Minibinder against an NAD(P)-binding protein: variant notes

Target, an NAD(P)-binding protein from leotiomyceta, possibly a single domain of it: MSPSIATLRTDVYGLVSPDALRGSLAGKVALVTGSSRGIGKHIARALAEAGASVAVTGRDEASVKSACADISQHQTPCAPFVADVLNERDLERLVKEVETQLGPIDILILNAGTNMFMPFHLHEADSWWHMMELNVRAPVALTRLVLPGMKQRNSGTILYISSRAALADLPWTTAYNCSKAALLRFAGSLSAELDFLQKRDGFEKNGIQIFSIHPGEINTDLHKTSKPENLRSDAPYVLELLEKLSANRPTFSPQLPAWSVVYLAAGKAPELRGQYVDCTRDLEETARNARASKC

Starting design, a minibinder of 78 residues: GMTEAERETLHKAAEIMFLYFMGTGEVSLDYPEQREIIESIAEANGKTPEEVKQKILDYIRENPEHVSPRGLAEVLSR

In silico complex, binder last:
Amino acid sequence: MSPSIATLRTDVYGLVSPDALRGSLAGKVALVTGSSRGIGKHIARALAEAGASVAVTGRDEASVKSACADISQHQTPCAPFVADVLNERDLERLVKEVETQLGPIDILILNAGTNMFMPFHLHEADSWWHMMELNVRAPVALTRLVLPGMKQRNSGTILYISSRAALADLPWTTAYNCSKAALLRFAGSLSAELDFLQKRDGFEKNGIQIFSIHPGEINTDLHKTSKPENLRSDAPYVLELLEKLSANRPTFSPQLPAWSVVYLAAGKAPELRGQYVDCTRDLEETARNARASKC
Amino acid sequence: GMTEAERETLHKAAEIMFLYFMGTGEVSLDYPEQREIIESIAEANGKTPEEVKQKILDYIRENPEHVSPRGLAEVLSR
């Protein structure tokens, strides 16, 4: 019989908590995309509280500066950087500026992304492909810029914010599902490739961690932007279903994915490297299940 | 056995239940809307609500790399 599904978690717990992880990232430099608001801001704050120097990024200068000020209020290190992740020159400048100002990037969190509920035949092609550009092309491009330094040091963590949608045939979100599945496959493939390459480069083992995660169903402003104005007029049945589904869900704390990211970045679950990790499931149980399946 | 109408109702209920699980990670008889859906499936296929809940969890556990509303509906129709 296969192991049971790991315990559902809706908030921080045990070893996945501020108390357990304080100081665990001391001296590290983290870059978090889309960190001026939402889950990304909570991730940036948790990384800073764990001792990392954190680059907060986003397109809007006021939002980025405000988020960084909020994070810094607790004597945690943070610096603001304005960049459009869809602009290749912005990404090059961002990495150079972060490394100059804070040091070599140790932790890269690819969080910037979007979703849209719309039946495929009503989803305009440019909007559909824009989601692929933002959710896939941008994180891959940033990975290309950061990875060489991590390879040279044989050290680092890259973590893609994916989704349970990567593994499920969910209606109304075809671009989102495709984009999150692409991240999941890219993360696993890159991890396997690095396992090979770092040993060929003379290291005893690959010191670079790569994860893809589902952060949980966190109630953020993403819900507002994922329901376009024309959804009600063009596909009211989709909106009606979404409203019905929202009535029966547990409340997930944004602290859960934030401290799950710290837990993973701190090297606490090496058994999960290269894998998709559902943050709503107990990570110690998940790691134990992964160890048992290797025997 | 199930009538055509019962089968159609079961398939719709299974698809909605799939969406609840994908959004929450949980199958629970404590949530009124989930309970109603699970009881509808149980009545349609001659099972208890607890048996239906367990079949949903088993489907998810046994298919870790890919799940679908149709796949769940097929399992629940047996």
């Amino acid at each position: 019989m296969s192991p049971s599904i790991a315990t559902l978690r809706t908030d921080v717990y045990g070893l996945v908590s501020p108390d357990a992880l304080r100081g665990s990232l001391a001296g590290k430099v983290a870059l978090v995309t889309g960190s001026s608001r939402g889950i990304g801001k909570h991730i940036a704050r948790a990384l800073a509280e764990a001792g990392a120097s954190v680059a907060v990024t986003g397109r809007d200068e006021a939002s980025v500066k405000s988020a960084c000020a909020d994070i810094s209020q607790h004597q945690t290190p943070c610096a603001p950087f304005v960049a459009d992740v869809l602009n290749e020159r912005d990404l090059e400048r961002l990495v150079k500026e972060v490394e100059t100002q804070l040091g070599p990037i140790d932790i890269l969190i690819l969080n910037a992304g979007t979703n849209m509920f719309m039946p495929f035949h009503l989803h305009e092609a440019d909007s559909w492909w824009h989601m692929m550009e933002l959710n896939v092309r941008a994180p891959v491009a940033l990975t290309r810029l950061v990875l060489p330094g991590m390879k040279q040091r044989n050290s680092g963590t890259i973590l893609y914010i994916s989704s349970r949608a990567a593994l499920a045939d969910l209606p109304w979100t075809t671009a989102y599902n495709c984009s999150k599945a692409a991240l999941l496959r890219f993360a696993g493939s890159l991890s396997a490739e690095l396992d090979f390459l770092q040993k060929r480069d003379g290291f005893e083992k690959n010191g670079i961690q790569i994860f893809s995660i589902h952060p949980g169903e966190i109630n953020t402003d993403l819900h507002k932007t994922s329901k376009p104005e024309n959804l009600r007029s063009d596909a009211p049945y989709v909106l009606e279903l979404l409203e019905k589904l929202s009535a029966n869900r547990p409340t997930f704390s944004p602290q859960l994915p934030a401290w799950s990211v710290v837990y993973l970045a701190a090297g606490k679950a090496p058994e999960l490297r290269g894998q998709y990790v559902d943050c709503t499931r107990d990570l110690e149980e998940t790691a134990r299940n992964a160890r048992a399946s290797k025997c | 056995g199930m009538t055509e109408a019962e089968r159609e109702t079961l398939h719709k209920a299974a698809e909605i239940m799939f969406l609840y699980f994908m959004g929450t990670g949980e199958v629970s008889l404590d949530y009124p809307e989930q309970r109603e859906i699970i009881e509808s499936i149980a009545e349609a296929n001659g099972k208890t609500p607890e048996e239906v809940k367990q079949k949903i969890l088993d489907y998810i556990r046994e298919n870790p790399e890919h799940v679908s509303p149709r796949g769940l509906a097929e399992v629940l129709s047996r």

The binder's first helix carried most of the starting interface. Its Phe18, Leu19 and Met22 lay against target residues Leu170, Pro171, Leu241 and Leu245, with Met22 also reaching Arg164 and Ala168. Tyr20 hydrogen-bonded to the backbone of target Lys244. Further along, binder Tyr31 and Glu33 met target Asn248, and Arg61 touched Ser2 and Ile5. In the loop after helix 3, the backbone of Val67 paired with those of target Leu167 and Asp169, beside His66, Ser68 and Pro69 on Asp169. Nothing here was tested in the lab: the structures and the effects on binding are all a model's predictions. Each variant was built on the working design and replaced it only when predicted to bind better.

The first variant combined Tyr20 to Arg, on helix 1, with Glu33 to Ile, on helix 2. With these edits, the predicted affinity of the binder moved sharply downward, and the working design stayed as it was. Tyr20 had hydrogen-bonded to the backbone of target Lys244 and touched Leu245, while Glu33 had hydrogen-bonded to Asn248. Neither new side chain was placed with confidence. Arginine may have suffered from sharing its positive charge with nearby Lys244, but the two edits were not separated.

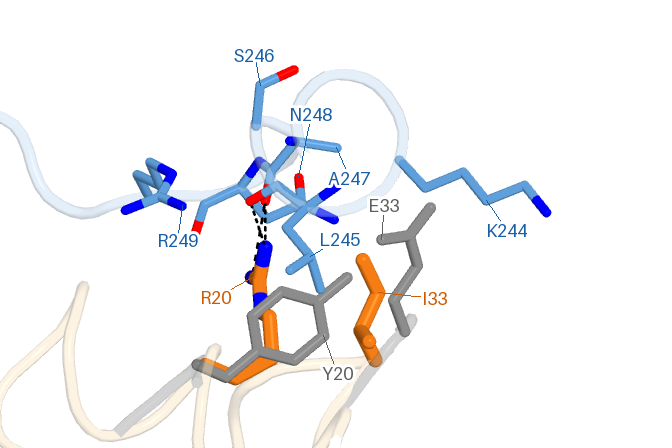
Tyr20 to Arg and Glu33 to Ile, with the old side chains in gray, the new ones in orange and target residues Lys244 to Arg249 in blue. Dashes in these pictures mark polar contacts in a single prediction; the text counts only contacts that most of the models share.

The next variant made one edit, Thr24 to Ser, near the end of helix 1. With it introduced, the predicted verdict for binding was a plain improvement, so Ser24 was carried forward. Thr24 had rested on target Arg249 and Pro250; Ser24 kept only Arg249. Elsewhere, Tyr31 gained contact with Arg249 and Leu57 with Ile5. Perhaps the smaller side chain let its neighbors settle closer.

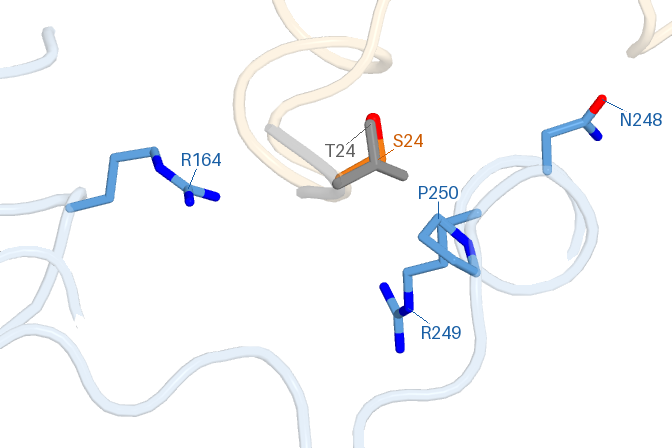
Thr24 to Ser, shown with target residues Arg164, Asn248, Arg249 and Pro250.

Val67 to Ser came next, in the loop before helix 4. In the event of this edit, affinity for the target was predicted to stay about where it was, and Val67 was kept. The valine side chain had touched target Ala168, a contact the serine gave up. Both backbone hydrogen bonds, to Leu167 and Asp169, remained. Those bonds don't depend on the side chain, which may be why the swap mattered so little.

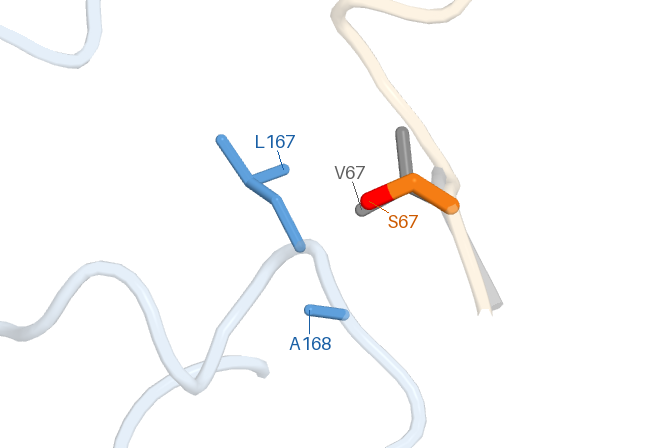
Val67 to Ser, shown with target residues Leu167 and Ala168.

The following variant paired Ala14 to Gln, on helix 1, with Glu65 to Asp, in the loop after helix 3. Against the target, this was a probable large improvement, and both edits joined the working design. Neither site explained it: residue 14 had no steady target contact before or after, and residue 65 only grazed Leu167 both times. Instead, the whole predicted pose shifted. Glu15 gained a salt bridge with target Lys244 and contact with Leu241, while Lys12 came near Lys244, a like charge. Leu19 lost Pro171, and Tyr20 lost Leu245 and Asn248. The gain can't be assigned to either edit.

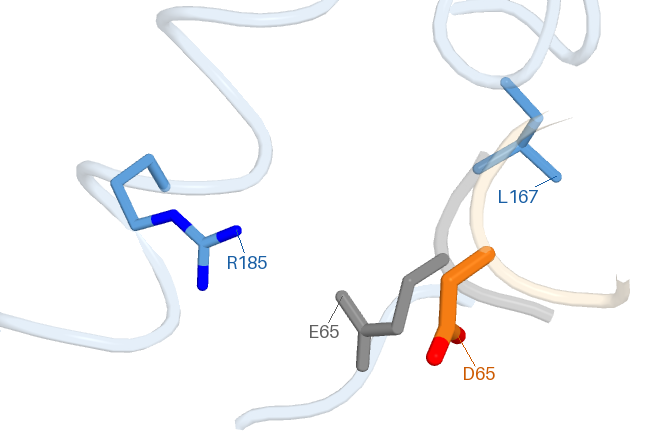
Glu65 to Asp, shown with target residues Leu167 and Arg185.

Three edits then came together: Gly23 to Glu at the end of helix 1, Glu26 to Trp in the next loop, and Asp65 to Ser. Within the binder, they greatly decreased its predicted affinity for the target, and none was kept. Gly23 had made a backbone hydrogen bond to target Arg164. Glu23 lost it, forming a salt bridge with Arg249 but also sitting against Glu217, where like charges may have repelled. Trp26 kept Leu8 and Pro250 and added Thr10, while residue 65 still only grazed Leu167. The cost can't be divided among the three.

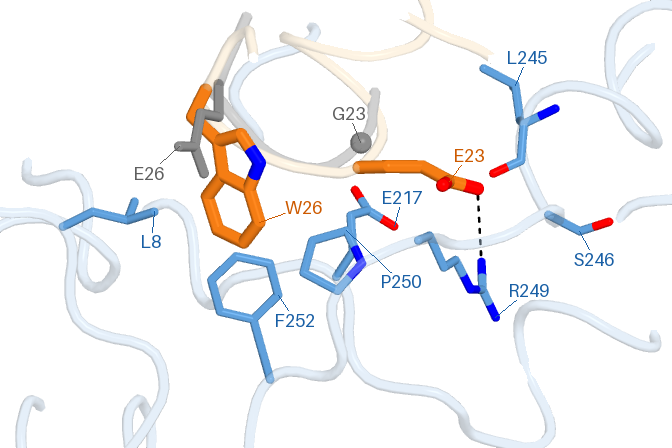
Gly23 to Glu and Glu26 to Trp, shown with target residues Leu8, Glu217, Leu245, Ser246, Arg249, Pro250 and Phe252.

Another triple variant held Gln34 to Met on helix 2, Arg61 to Ala on helix 3, and Val67 to Pro. For this variant, the interface with the target was predicted to bind worse, and the working design stood. Gln34 lost its hydrogen bond to target Asn248, and residue 61 lost a marginal contact with Ile5. Pro67 still touched Ala168 but kept only the backbone bond to Asp169, not the one to Leu167. Proline has no backbone hydrogen to offer, which may have contributed.

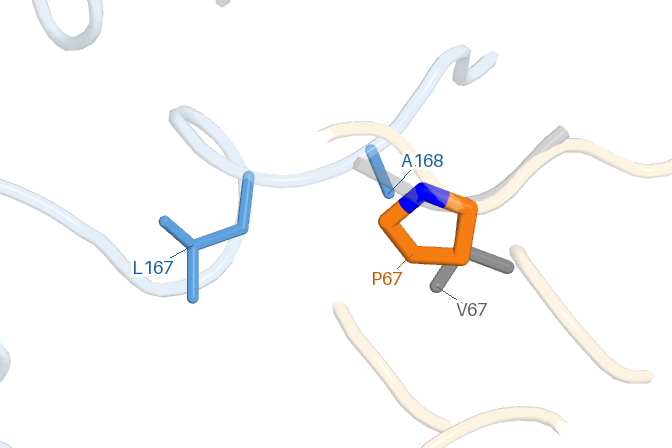
Val67 to Pro, shown with target residues Leu167 and Ala168.

The next variant joined Phe21 to Tyr on helix 1, Glu26 to Leu, and Val67 to Thr. Under these edits, the predicted affinity of the binder moved plainly upward, and all three were carried forward. Tyr21 held the same target residues as Phe21: Arg164, Leu167, Ala168 and Leu170. Leu26 likewise kept Leu8 and Pro250, two nonpolar neighbors that an uncharged side chain may suit better than glutamate. Thr67 gave up Ala168 but kept both backbone bonds. The contacts barely changed, so they don't show which edit helped.

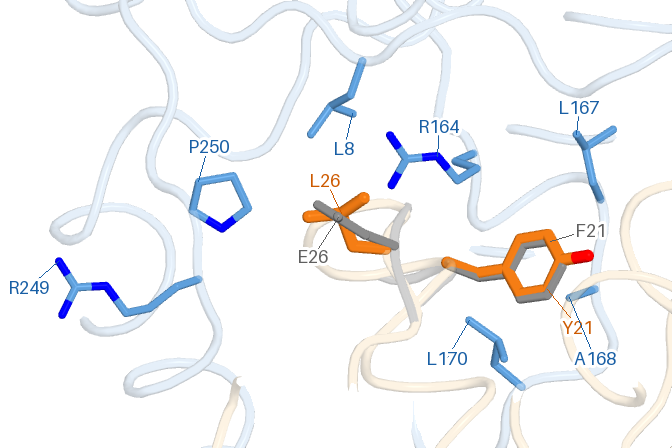
Phe21 to Tyr and Glu26 to Leu, shown with target residues Leu8, Arg164, Leu167, Ala168, Leu170, Arg249 and Pro250.

Tyr21 to Leu followed as a lone edit. With it introduced, the predicted verdict for binding was a large impairment, and Tyr21 stayed. Leu21 still touched target Arg164 and Leu170 and even gained a backbone hydrogen bond to Arg164, but it no longer reached Leu167 or Ala168. Nearby, Met22 lost Thr173 and Tyr176. The likely cause is the loss of the broad aromatic ring, which Phe21 and Tyr21 had both supplied.

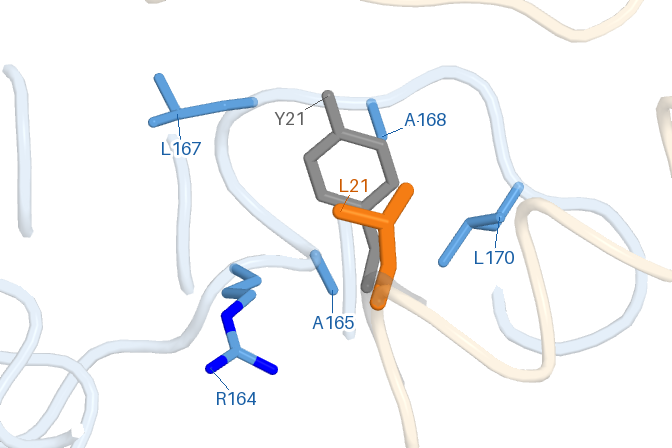
Tyr21 to Leu, shown with target residues Arg164, Ala165, Leu167, Ala168 and Leu170.

Glu15 to Pro, on helix 1, was then tried with Gln34 to Trp, on helix 2. In the event of both edits, affinity for the target was predicted to decrease, and neither was kept. Glu15 had made a salt bridge with target Lys244 and touched Leu241; Pro15 only grazed them. Trp34 barely met Asn248, where Gln34 had held no steady contact. Losing the negative charge opposite Lys244 probably hurt, though the pairing leaves that unproven.

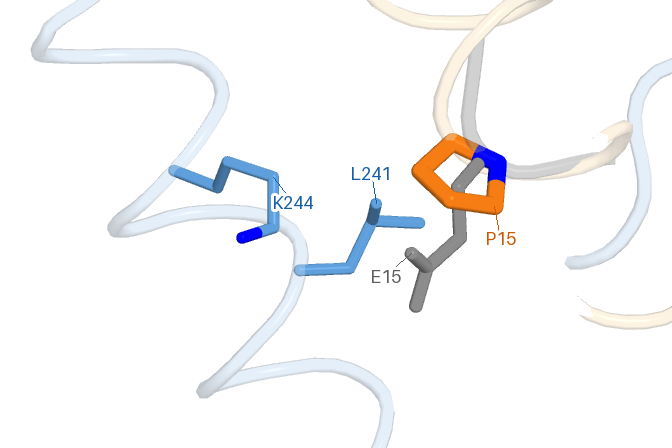
Glu15 to Pro, shown with target residues Leu241 and Lys244.

Ser24 to Ala was the next single edit. On the target, it was a probable wash, and Ser24 remained. Ser24 had rested on Pro250. Ala24 kept that contact, added Phe252 and gained a backbone hydrogen bond to Glu217, while Met22 lost Tyr176. The serine hydroxyl had no recorded bond to the target, which may be why removing it cost little.

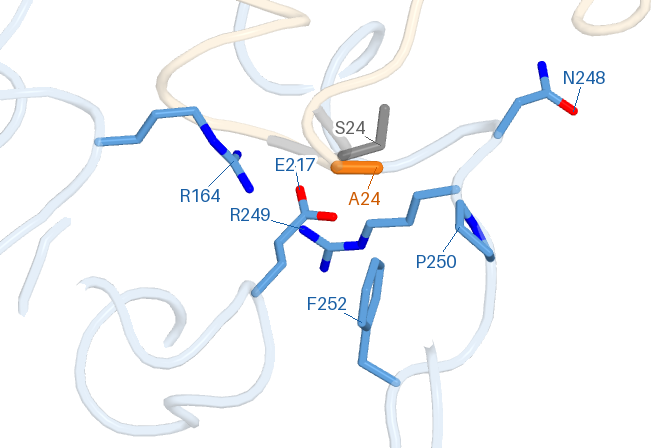
Ser24 to Ala, shown with target residues Arg164, Glu217, Asn248, Arg249, Pro250 and Phe252.

Two helix 1 edits came next, Tyr20 to Glu and Met22 to Lys. Within the binder, the pair greatly decreased its predicted affinity for the target, and the working design was unchanged. Glu20 formed a salt bridge with target Arg164 but lost Tyr20's hydrogen bond to Arg281. Met22 had sat among Phe117, Ala165, Leu170, Thr173, Tyr176 and Leu245; Lys22 kept only Leu170 and added a salt bridge with Glu217. A charged side chain probably suits that largely nonpolar pocket poorly, though the edits were not separated.

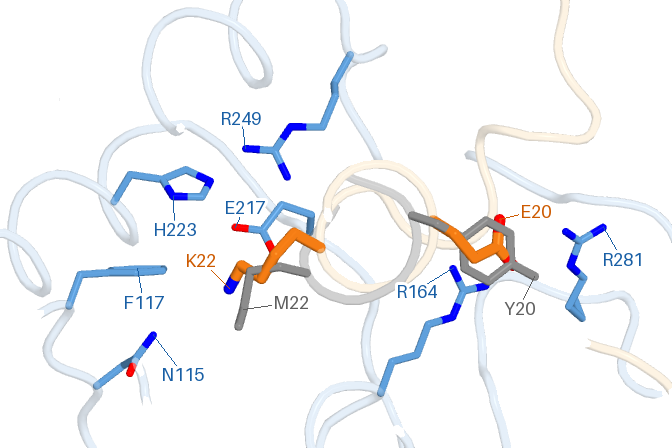
Tyr20 to Glu and Met22 to Lys, shown with target residues Asn115, Phe117, Arg164, Glu217, His223, Arg249 and Arg281.

Met17 to Leu, also on helix 1, was tried alone. For this variant, the interface with the target was predicted to bind no differently, and Met17 stayed. The methionine had only grazed target Ala168 and Leu170, and the leucine grazed Leu170 alone. Trading one nonpolar side chain for another at the rim of the contact probably changed little.

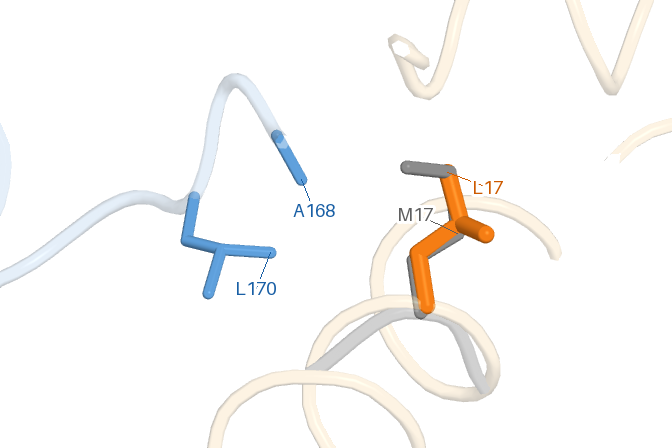
Met17 to Leu, shown with target residues Ala168 and Leu170.

The next variant combined Gly23 to Trp, Ser24 to Gln and, on helix 3, Leu57 to Ile. Under these edits, the predicted affinity of the binder moved downward, and none was adopted. Trp23 touched target Glu217, Leu222 and Leu245 but lost glycine's backbone hydrogen bond to Arg164. Gln24 still rested on Pro250, and residue 57 still grazed Ile5. The bulk of tryptophan may have disturbed the helix end, since Tyr20 also lost its packing on Arg164.

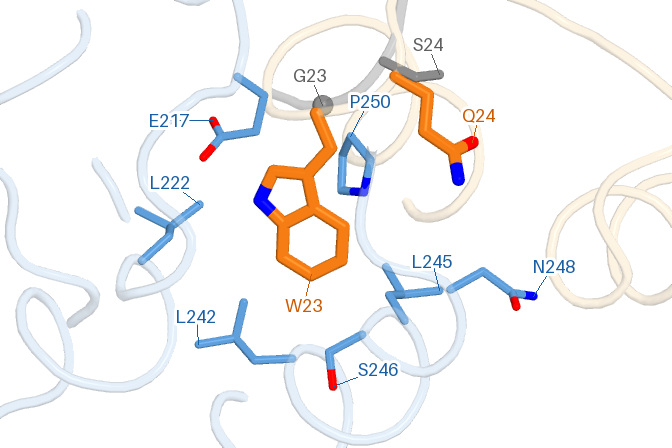
Gly23 to Trp and Ser24 to Gln, shown with target residues Glu217, Leu222, Leu242, Leu245, Ser246, Asn248 and Pro250.

Gly23 to Trp was then paired with Arg61 to Val, on helix 3. With both introduced, the predicted verdict for binding was again an impairment, and the working design held. Trp23 now lay on target Leu242, Leu245, Ser246 and Arg249, once more without the backbone bond to Arg164. Arg61 had rested on Ser2, Pro3 and Ile5, and Val61 reached none of them, probably because it is shorter. The two losses can't be weighed separately.

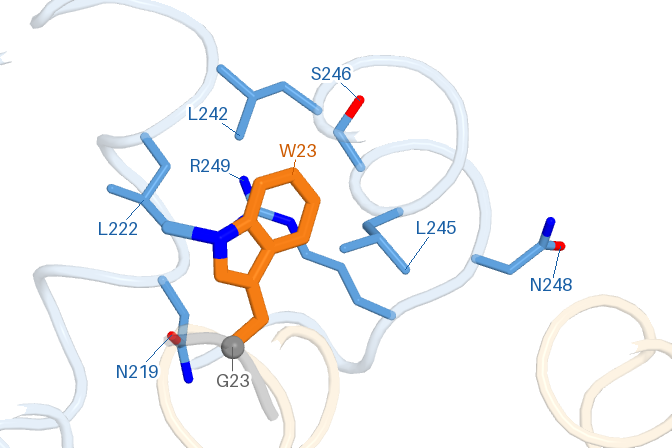
Gly23 to Trp, shown with target residues Asn219, Leu222, Leu242, Leu245, Ser246, Asn248 and Arg249.

The best design overall was the one carrying Gln14, Tyr21, Ser24, Leu26, Asp65 and Thr67, predicted to bind far better than the start: GMTEAERETLHKAQEIMFLYYMGSGLVSLDYPEQREIIESIAEANGKTPEEVKQKILDYIRENPDHTSPRGLAEVLSR

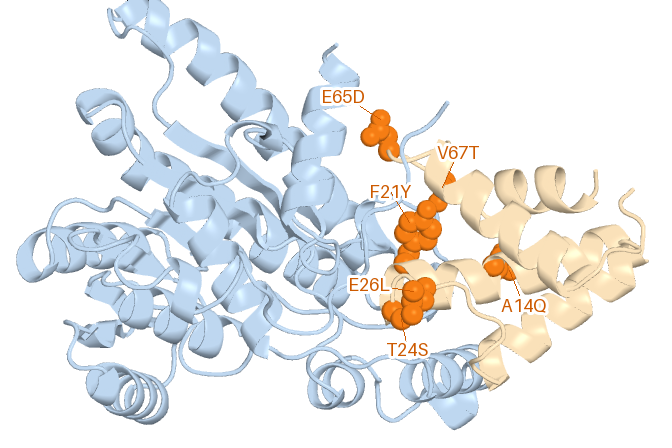
The whole final complex, with the target in pale blue, the binder in pale orange and the side chains that differ from the start as orange spheres.

What this target wants, as far as the predictions favor anything, is a first helix with a nonpolar face and a few well-placed polar contacts. The clearest lesson is at position 21, where an aromatic side chain against Arg164, Leu167, Ala168 and Leu170 was favored and leucine alone was costly. Position 22 appears to want an uncharged, nonpolar side chain such as methionine, and position 20 a tyrosine, since both charged replacements there fell in much weaker variants; in each case other edits came along. Position 15 probably wants a negative charge facing Lys244.

At position 23, glycine looks safest: Glu and Trp appeared only in weaker variants, always with company, and both lost the backbone bond to Arg164. Position 24 favors something small, with serine predicted better than threonine and about equal to alanine. Position 26 seems to accept leucine beside Leu8 and Pro250. At position 67, serine matched valine and threonine came with a gain, so the backbone pairing with Leu167 and Asp169 seems to matter more than the side chain; proline, which breaks half of it, is best avoided. Arginine at 61 is worth keeping for its reach to Ser2, Pro3 and Ile5, although its two shorter replacements were never tested alone. The large gain that came with Gln14 and Asp65 has no clear local cause, so it is better kept as a pair than turned into a rule.